Client: The target is the sulfur carrier protein ThiS from Actinomycetes: MKPSPDTVRTGPAVSVNGETRSLARDTTLAELVATLSASPSGVAAAVNESVVPRGEWHRTTLTDGDRVEVLTAVQGG

The starting nanobody, numbered sequentially along its chain, is: DVQLVESGGGLVQPGGSLRLSCAASESFFRGHNMAWYRQGPGEQRELVAVIRPAGRALYADSVKGRFTISRDNAKNMVYLLMSNLRPEDTAVYYCNRLDGEPWGQGTQVTVSS

The predicted pose of the binder on its target:
Amino acid sequence: MKPSPDTVRTGPAVSVNGETRSLARDTTLAELVATLSASPSGVAAAVNESVVPRGEWHRTTLTDGDRVEVLTAVQGG
Amino acid sequence: DVQLVESGGGLVQPGGSLRLSCAASESFFRGHNMAWYRQGPGEQRELVAVIRPAGRALYADSVKGRFTISRDNAKNMVYLLMSNLRPEDTAVYYCNRLDGEPWGQGTQVTVSS
Repeated sequence: MKPSPDTVRTGPAVSVNGETRSLARDTTLAELVATLSASPSGVAAAVNESVVPRGEWHRTTLTDGDRVEVLTAVQGG
Repeated sequence: DVQLVESGGGLVQPGGSLRLSCAASESFFRGHNMAWYRQGPGEQRELVAVIRPAGRALYADSVKGRFTISRDNAKNMVYLLMSNLRPEDTAVYYCNRLDGEPWGQGTQVTVSS
């Protein structure tokens, strides 16, 4: 008997800056960014290569397979 | 010192093109993600394009396929080539680092027949 797959869905799996992360169901882009940056100032975010305006983050939910990029003002090197 | 000077705006007909330029000081520009923002009448300033030091660019959906951001790292310049302009692109356009300060005066783009 093979191990029972833990297919109980806890939320989507997304890529964040190239690394896979599992998120809670209905996680918004605003919530995801908050885990990555102490300040939302100086941050840009894109989902699937499209910039999401900051005013839209709170209503942008993430789905399985989404590719998220988070850019900060201090990404100089 | 002046850190940012936007130029190249103007009045253009729908379907037209404009090329915006941004001159920045080296210390403000070097090694930073640079961006173009716009602010339409009665609206908040919104990010429309961002370009990394190595040249990879990302765009808002509203401008994808019509606008091209580019940079010249040797001259500390950022550009926005706008094509197939629409009335909703009417705004003051600003360049900056991501949510940087201070802001320049911007350059007005008006798309109207």

Where does it sit?

Consultant: On target strand residues Ala44, Ala46, Glu69 and Leu71, loop residues including Gly42, Glu49 to Val51 and Thr72, and Arg54 in a helix. All structures and binding effects here are computed predictions, not laboratory measurements.

Client: What do the nanobody mutations Arg52→Asn in CDR2 and Leu98→Trp in CDR3 do?

Consultant: Together they are predicted to be damaging. Originally, Arg52 forms a salt bridge with target Glu69 and touches Leu71, while Leu98 lies against target Gly42, Ala44 and Leu71. The variant has no reliable pose. Tryptophan may be too bulky, but the two effects cannot be separated.

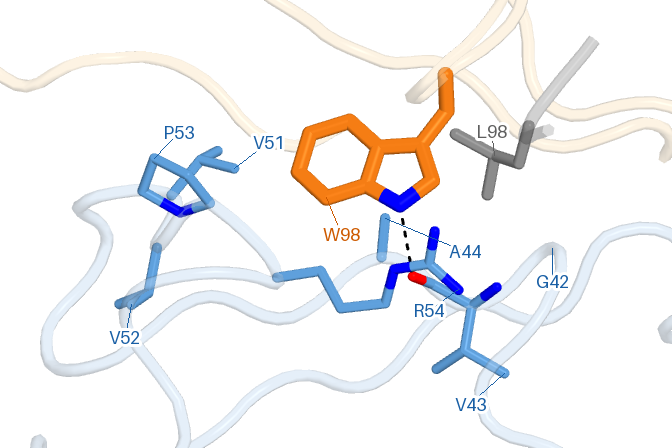
Leu98→Trp near target Gly42, Val43 and Ala44, with the old side chain gray, the new one orange and target residues blue. The close-ups each come from a single predicted structure, whose polar contacts are dashed; the text follows the consensus of the predictions, so the two can differ.

Client: And Val50→Arg in CDR2 with Asp99→Leu in CDR3?

Consultant: A large predicted loss, with no dependable placement. Val50 normally rests on target Leu71, a poor neighbor for a charge. Asp99 pairs with target Arg54 and hydrogen-bonds to the Gly42 backbone, which leucine's side chain cannot do. Either mutation could be responsible.

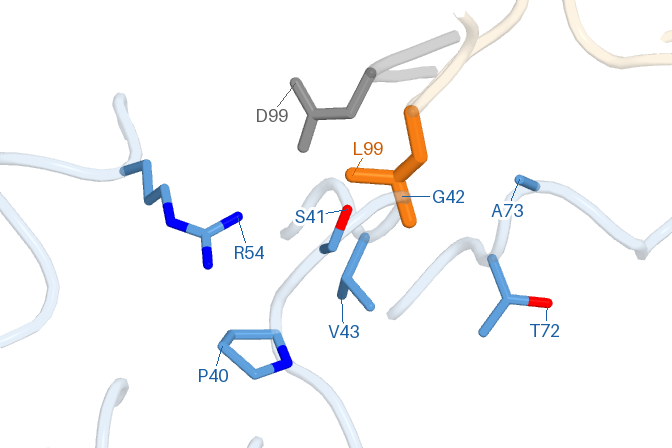
Asp99→Leu overlaid on the earlier pose, near target Gly42 and Arg54.

Client: What about Asn33→Leu in CDR1?

Consultant: It is predicted to be tolerated. A hydrogen bond to the backbone of target Thr72 gives way to nonpolar contact with Leu71, perhaps an even trade. The starting design remains the current lead.

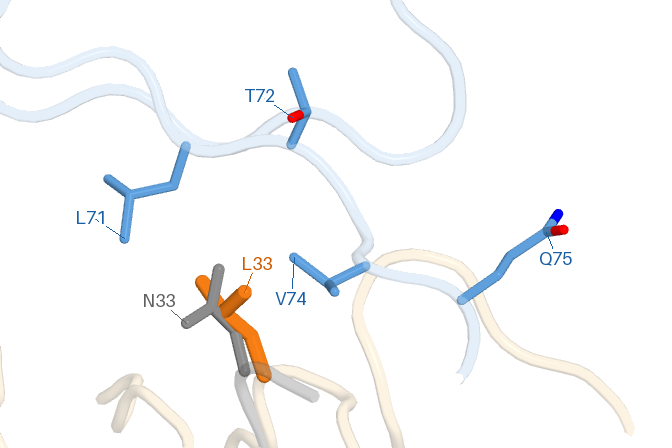
Asn33→Leu beside target Leu71 and Thr72.

Client: How does Leu98→Phe fare alone?

Consultant: It is expected to reduce affinity. Leucine fits against target Gly42, Ala44 and Leu71, whereas phenylalanine leaves the pose uncertain. Both are hydrophobic, so shape or size probably matters here.

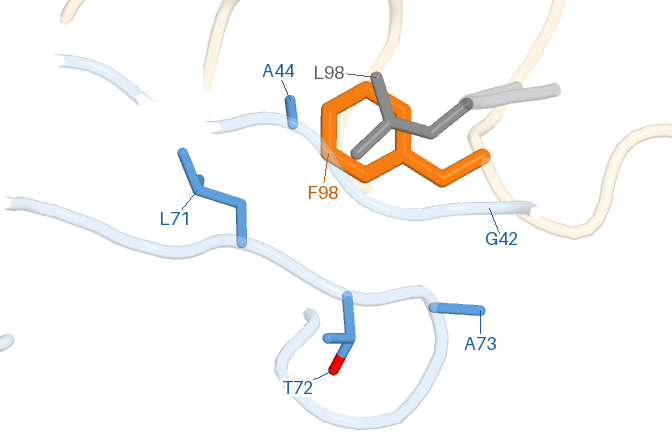
Leu98→Phe near target Gly42, Ala44 and Leu71.

Client: Suppose Leu98→Ser comes with Tyr59→Ile in CDR2?

Consultant: That is a predicted loss, without a trustworthy pose. Serine offers less nonpolar surface than leucine. Tyr59 bonds backbone to backbone with target Val51, which isoleucine could also do in principle, so its share of the loss is unclear.

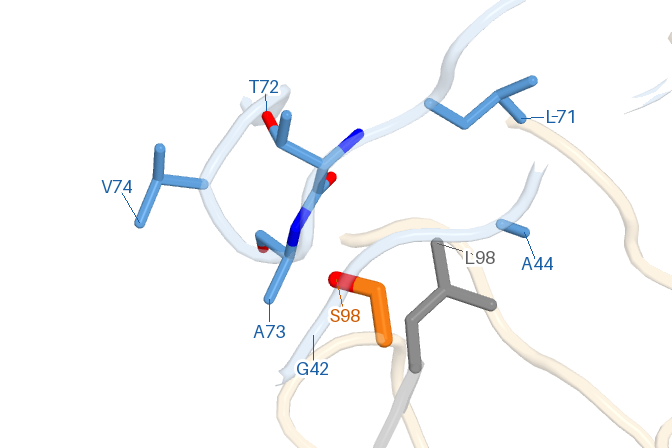
Leu98→Ser overlaid on the earlier pose, near target Gly42, Ala44 and Leu71.

Client: What happens with Arg56→Ile in CDR2?

Consultant: The mutation is predicted to be damaging. Isoleucine cannot replace the salt bridge to target Glu69, and no convincing pose emerges. This lead seems to depend on that charge pair.

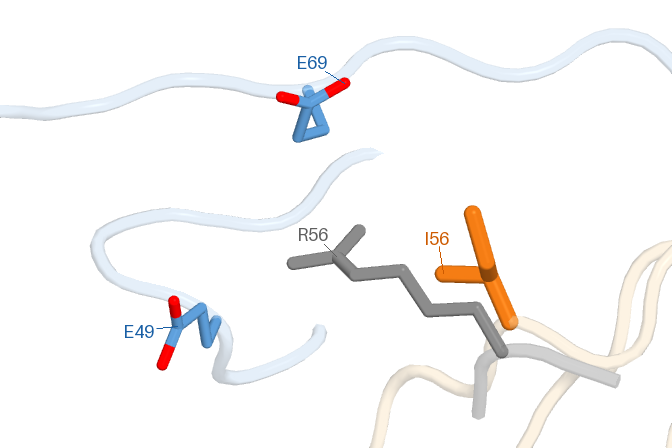
Arg56→Ile with target Glu49 and Glu69.

Client: And Arg30→Ile in CDR1?

Consultant: Predicted affinity is essentially unchanged. Neither side chain makes lasting contact with the target, and the lead stays as it is.

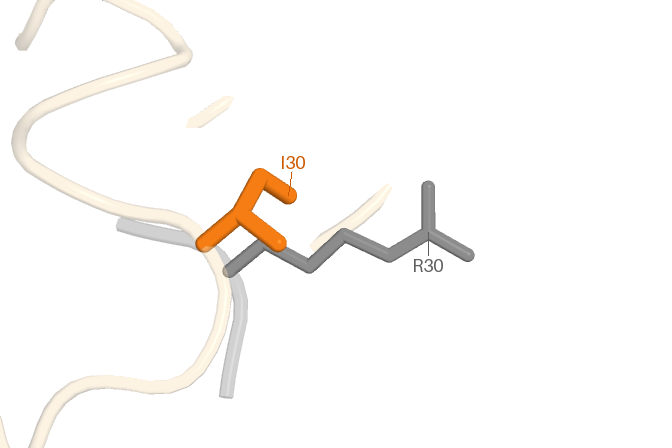
Arg30→Ile, with no target residue close enough to draw.

Client: What of Leu98→His with Asp99→Asn?

Consultant: The pair is expected to reduce affinity sharply, and its placement is unresolved. Histidine puts a polar ring where leucine meets target Ala44 and Leu71. Asparagine resembles aspartate in shape but lacks the charge that attracts target Arg54. Both could contribute.

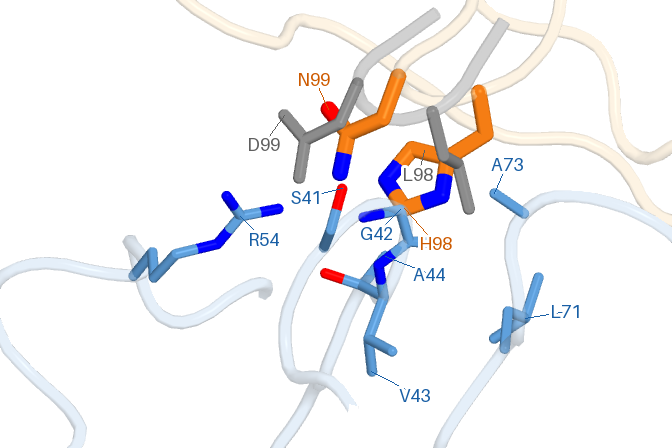
Leu98→His and Asp99→Asn near target Gly42, Ala44, Arg54 and Leu71.

Client: How about Leu58→Asp in CDR2 with Asp99→Leu?

Consultant: A heavy predicted loss, with no credible pose. Leu58 lies against target Ala46, Glu49 and Glu69, so aspartate could be repelled by two acids. The salt bridge to target Arg54 also becomes impossible. Every variant so far that replaces Asp99 does very poorly, though each carries a second mutation.

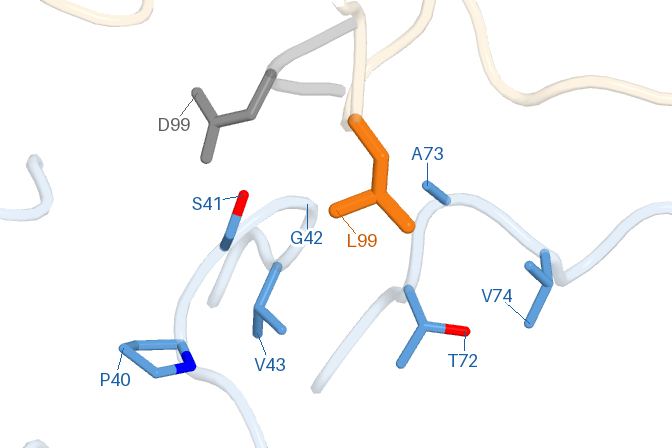
Asp99→Leu overlaid on the earlier pose, near target Gly42 and Val43.

Client: What does Arg52→Ser do?

Consultant: It is predicted to be strongly advantageous and becomes the current lead. Ser52 gives up the salt bridge to target Glu69 but still touches Leu71. Nanobody Asn33 gains hydrogen bonds to the backbone of target Gly42 and Leu71, and nanobody Val50 reaches target Ala44. Meanwhile, Leu58 leaves target Glu49, and framework Asp61 and Lys64 lose their bonds to target Ser50.

Removing a long side chain may let the surfaces settle more closely. Asparagine is also shorter than arginine, but the tryptophan accompanying it earlier obscures that comparison.

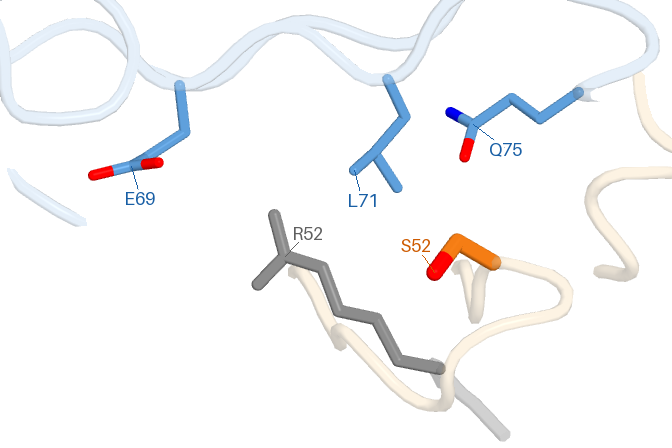
Arg52→Ser with target Glu69, Leu71 and Gln75.

Client: On that lead, what about His32→Tyr in CDR1 with Arg56→Ile?

Consultant: The combination is predicted to be tolerated, and is not carried forward. Position 32 has no stable target contact either way. Ile56 keeps arginine's contact with target Leu71 but loses its bonds to Asn17 and Glu69. Nanobody Asp61 regains target Ser50 and Leu98 bonds to the Gly42 backbone, while Leu58 and Lys64 shed some packing. Since Arg56→Ile is a predicted loss in the starting design, its cost seems to depend on the surrounding residues.

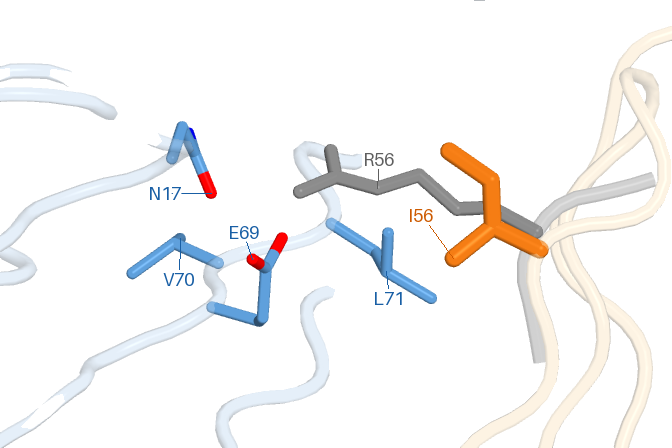
Arg56→Ile near target Asn17, Glu69 and Leu71.

Client: And Leu58→Ile with Leu98→Gln?

Consultant: They are expected to reduce affinity. Ile58 retains leucine's contacts with target Ala44 to Ala46, Val51 and Leu71 but misses Glu69. Gln98 touches target Gly42 to Ala44, as leucine does in this lead, and nanobody Asn33 adds contact with target Leu71. With so much preserved, the cause might be altered branching at 58 or added polarity at 98.

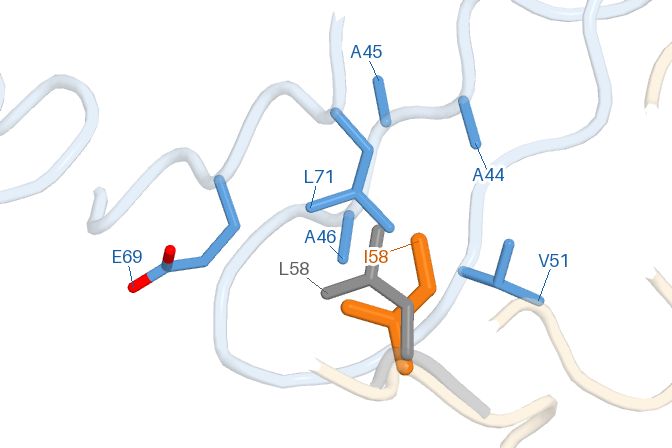
Leu58→Ile near target Ala44 to Ala46, Val51, Glu69 and Leu71.

Client: What does Ala54→Asp in the nanobody's CDR2 do?

Consultant: Its predicted effect is neutral. Neither residue steadily engages the target, so the new charge has no evident partner. The lead is unchanged.

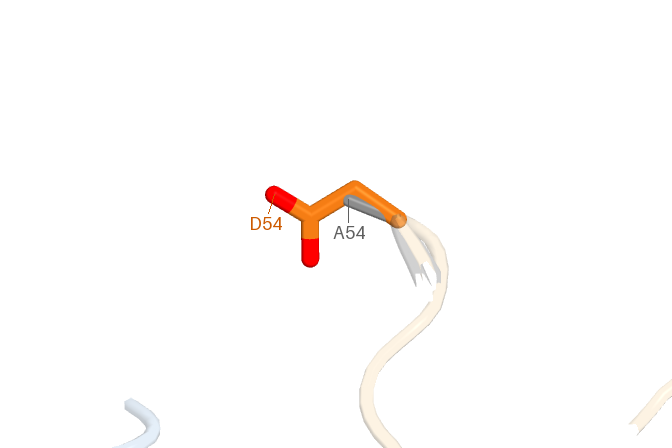
Ala54→Asp, with no target residue within drawing range.

Client: What about Asn33→Glu with Leu58→Glu?

Consultant: They are predicted to be severely damaging, leaving no well-defined pose. Asn33 bonds to the backbone of target Gly42, Leu71 and Thr72, and glutamate cannot donate hydrogen bonds as its amide does. Glu58 would bring negative charge onto a largely nonpolar patch beside target Glu69. Either could explain the result.

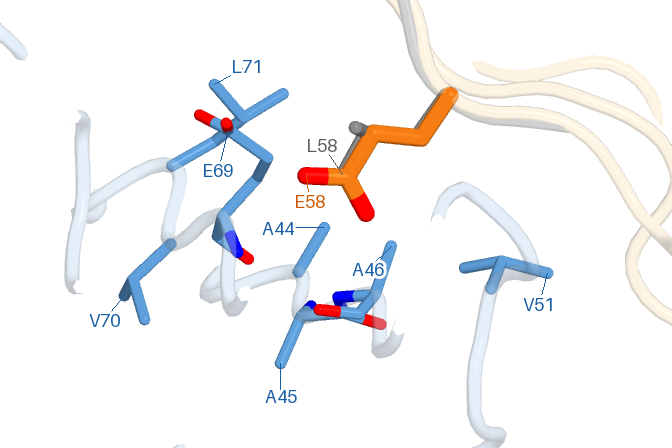
Leu58→Glu overlaid on the earlier pose, near target Ala46, Val51, Glu69 and Leu71.

Client: And Phe28→Tyr in CDR1 with Ala57→Arg in CDR2?

Consultant: A predicted gain, and both enter the current lead. Neither position holds a steady target contact before or after. Nanobody Asp61 recovers its hydrogen bond to target Ser50, while Asp99 loses touch with target Gly42. These contacts do not clearly explain the gain.

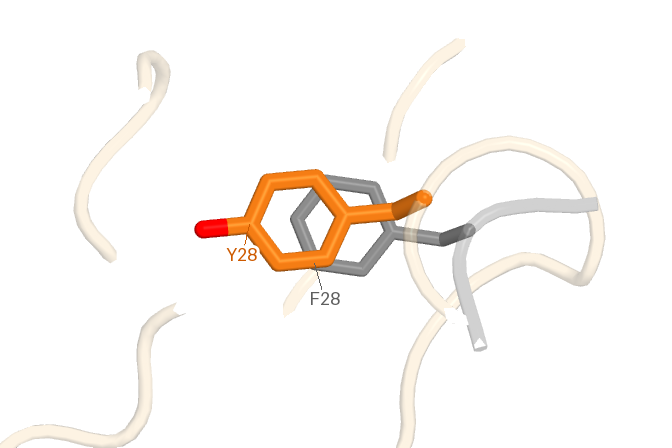
Phe28→Tyr, with no target residue near enough to show.

Client: What happens with Ala54→Asp and Leu98→Pro together?

Consultant: They are expected to enhance affinity, and this variant becomes the current lead. Nanobody Asp54 still has no steady partner. Where leucine touches target Gly42 and Ala44, Pro98 touches Gly42 and Val43 and forms a backbone hydrogen bond with Gly42. Neighboring Asp99 adds packing against target Arg54.

Proline may hold CDR3 in a suitable shape. It is the likelier contributor, since Ala54→Asp alone is predicted to be neutral, although that comparison uses an earlier lead.

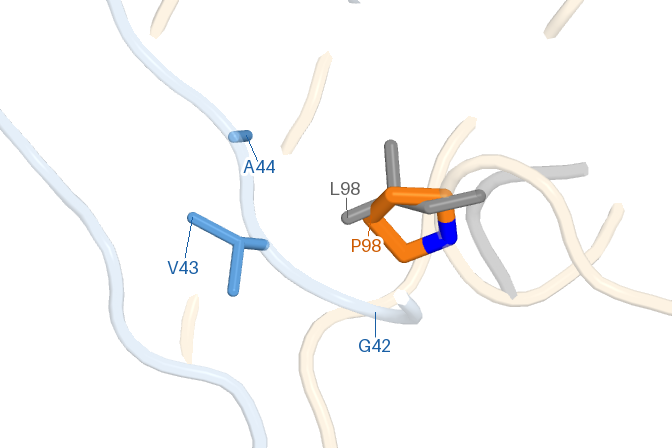
Leu98→Pro beside target Gly42, Val43 and Ala44.

Client: Which design is best overall?

Consultant: That last variant, carrying Phe28→Tyr, Arg52→Ser, Ala54→Asp, Ala57→Arg and Leu98→Pro. It is a large predicted gain over the start, with a confidently modelled interface.

Its sequence is: DVQLVESGGGLVQPGGSLRLSCAASESYFRGHNMAWYRQGPGEQRELVAVISPDGRRLYADSVKGRFTISRDNAKNMVYLLMSNLRPEDTAVYYCNRPDGEPWGQGTQVTVSS

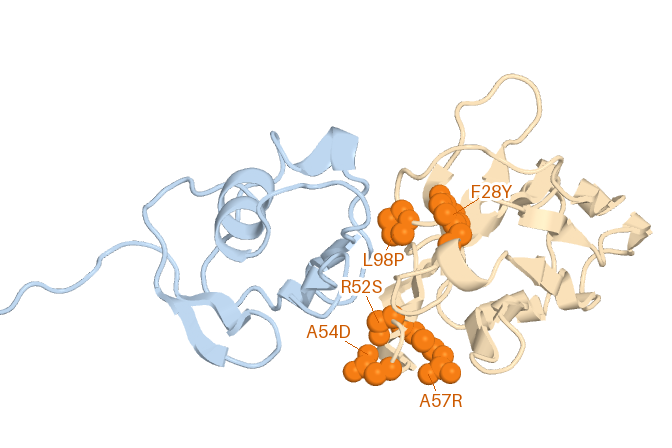
The final complex, with the target pale blue, the nanobody pale orange and the changed side chains as orange spheres.

Client: So what does this target want from a binder?

Consultant: The predictions favor nonpolar cover for target Ala44 to Ala46, Val51 and Leu71, supplied by nanobody Leu47, Val50 and Leu58. They favor a small serine at 52 and a compact proline at 98. Around these, nanobody Asn33, Tyr59 and Lys64 bond to the target's backbone, and Asp61 to its Ser50. Asp99 supplies an acid for target Arg54, and Arg56 a base for target Glu69, though the latter appears replaceable in one setting.

The predictions disfavor aromatic bulk at 98. Less certainly, because the mutations come in pairs, they argue against polar residues at 98, charges at 50 or 58, glutamate at 33 and removing the acid at 99. A salt bridge is not automatically worth keeping: the largest predicted gain comes from giving one up at 52.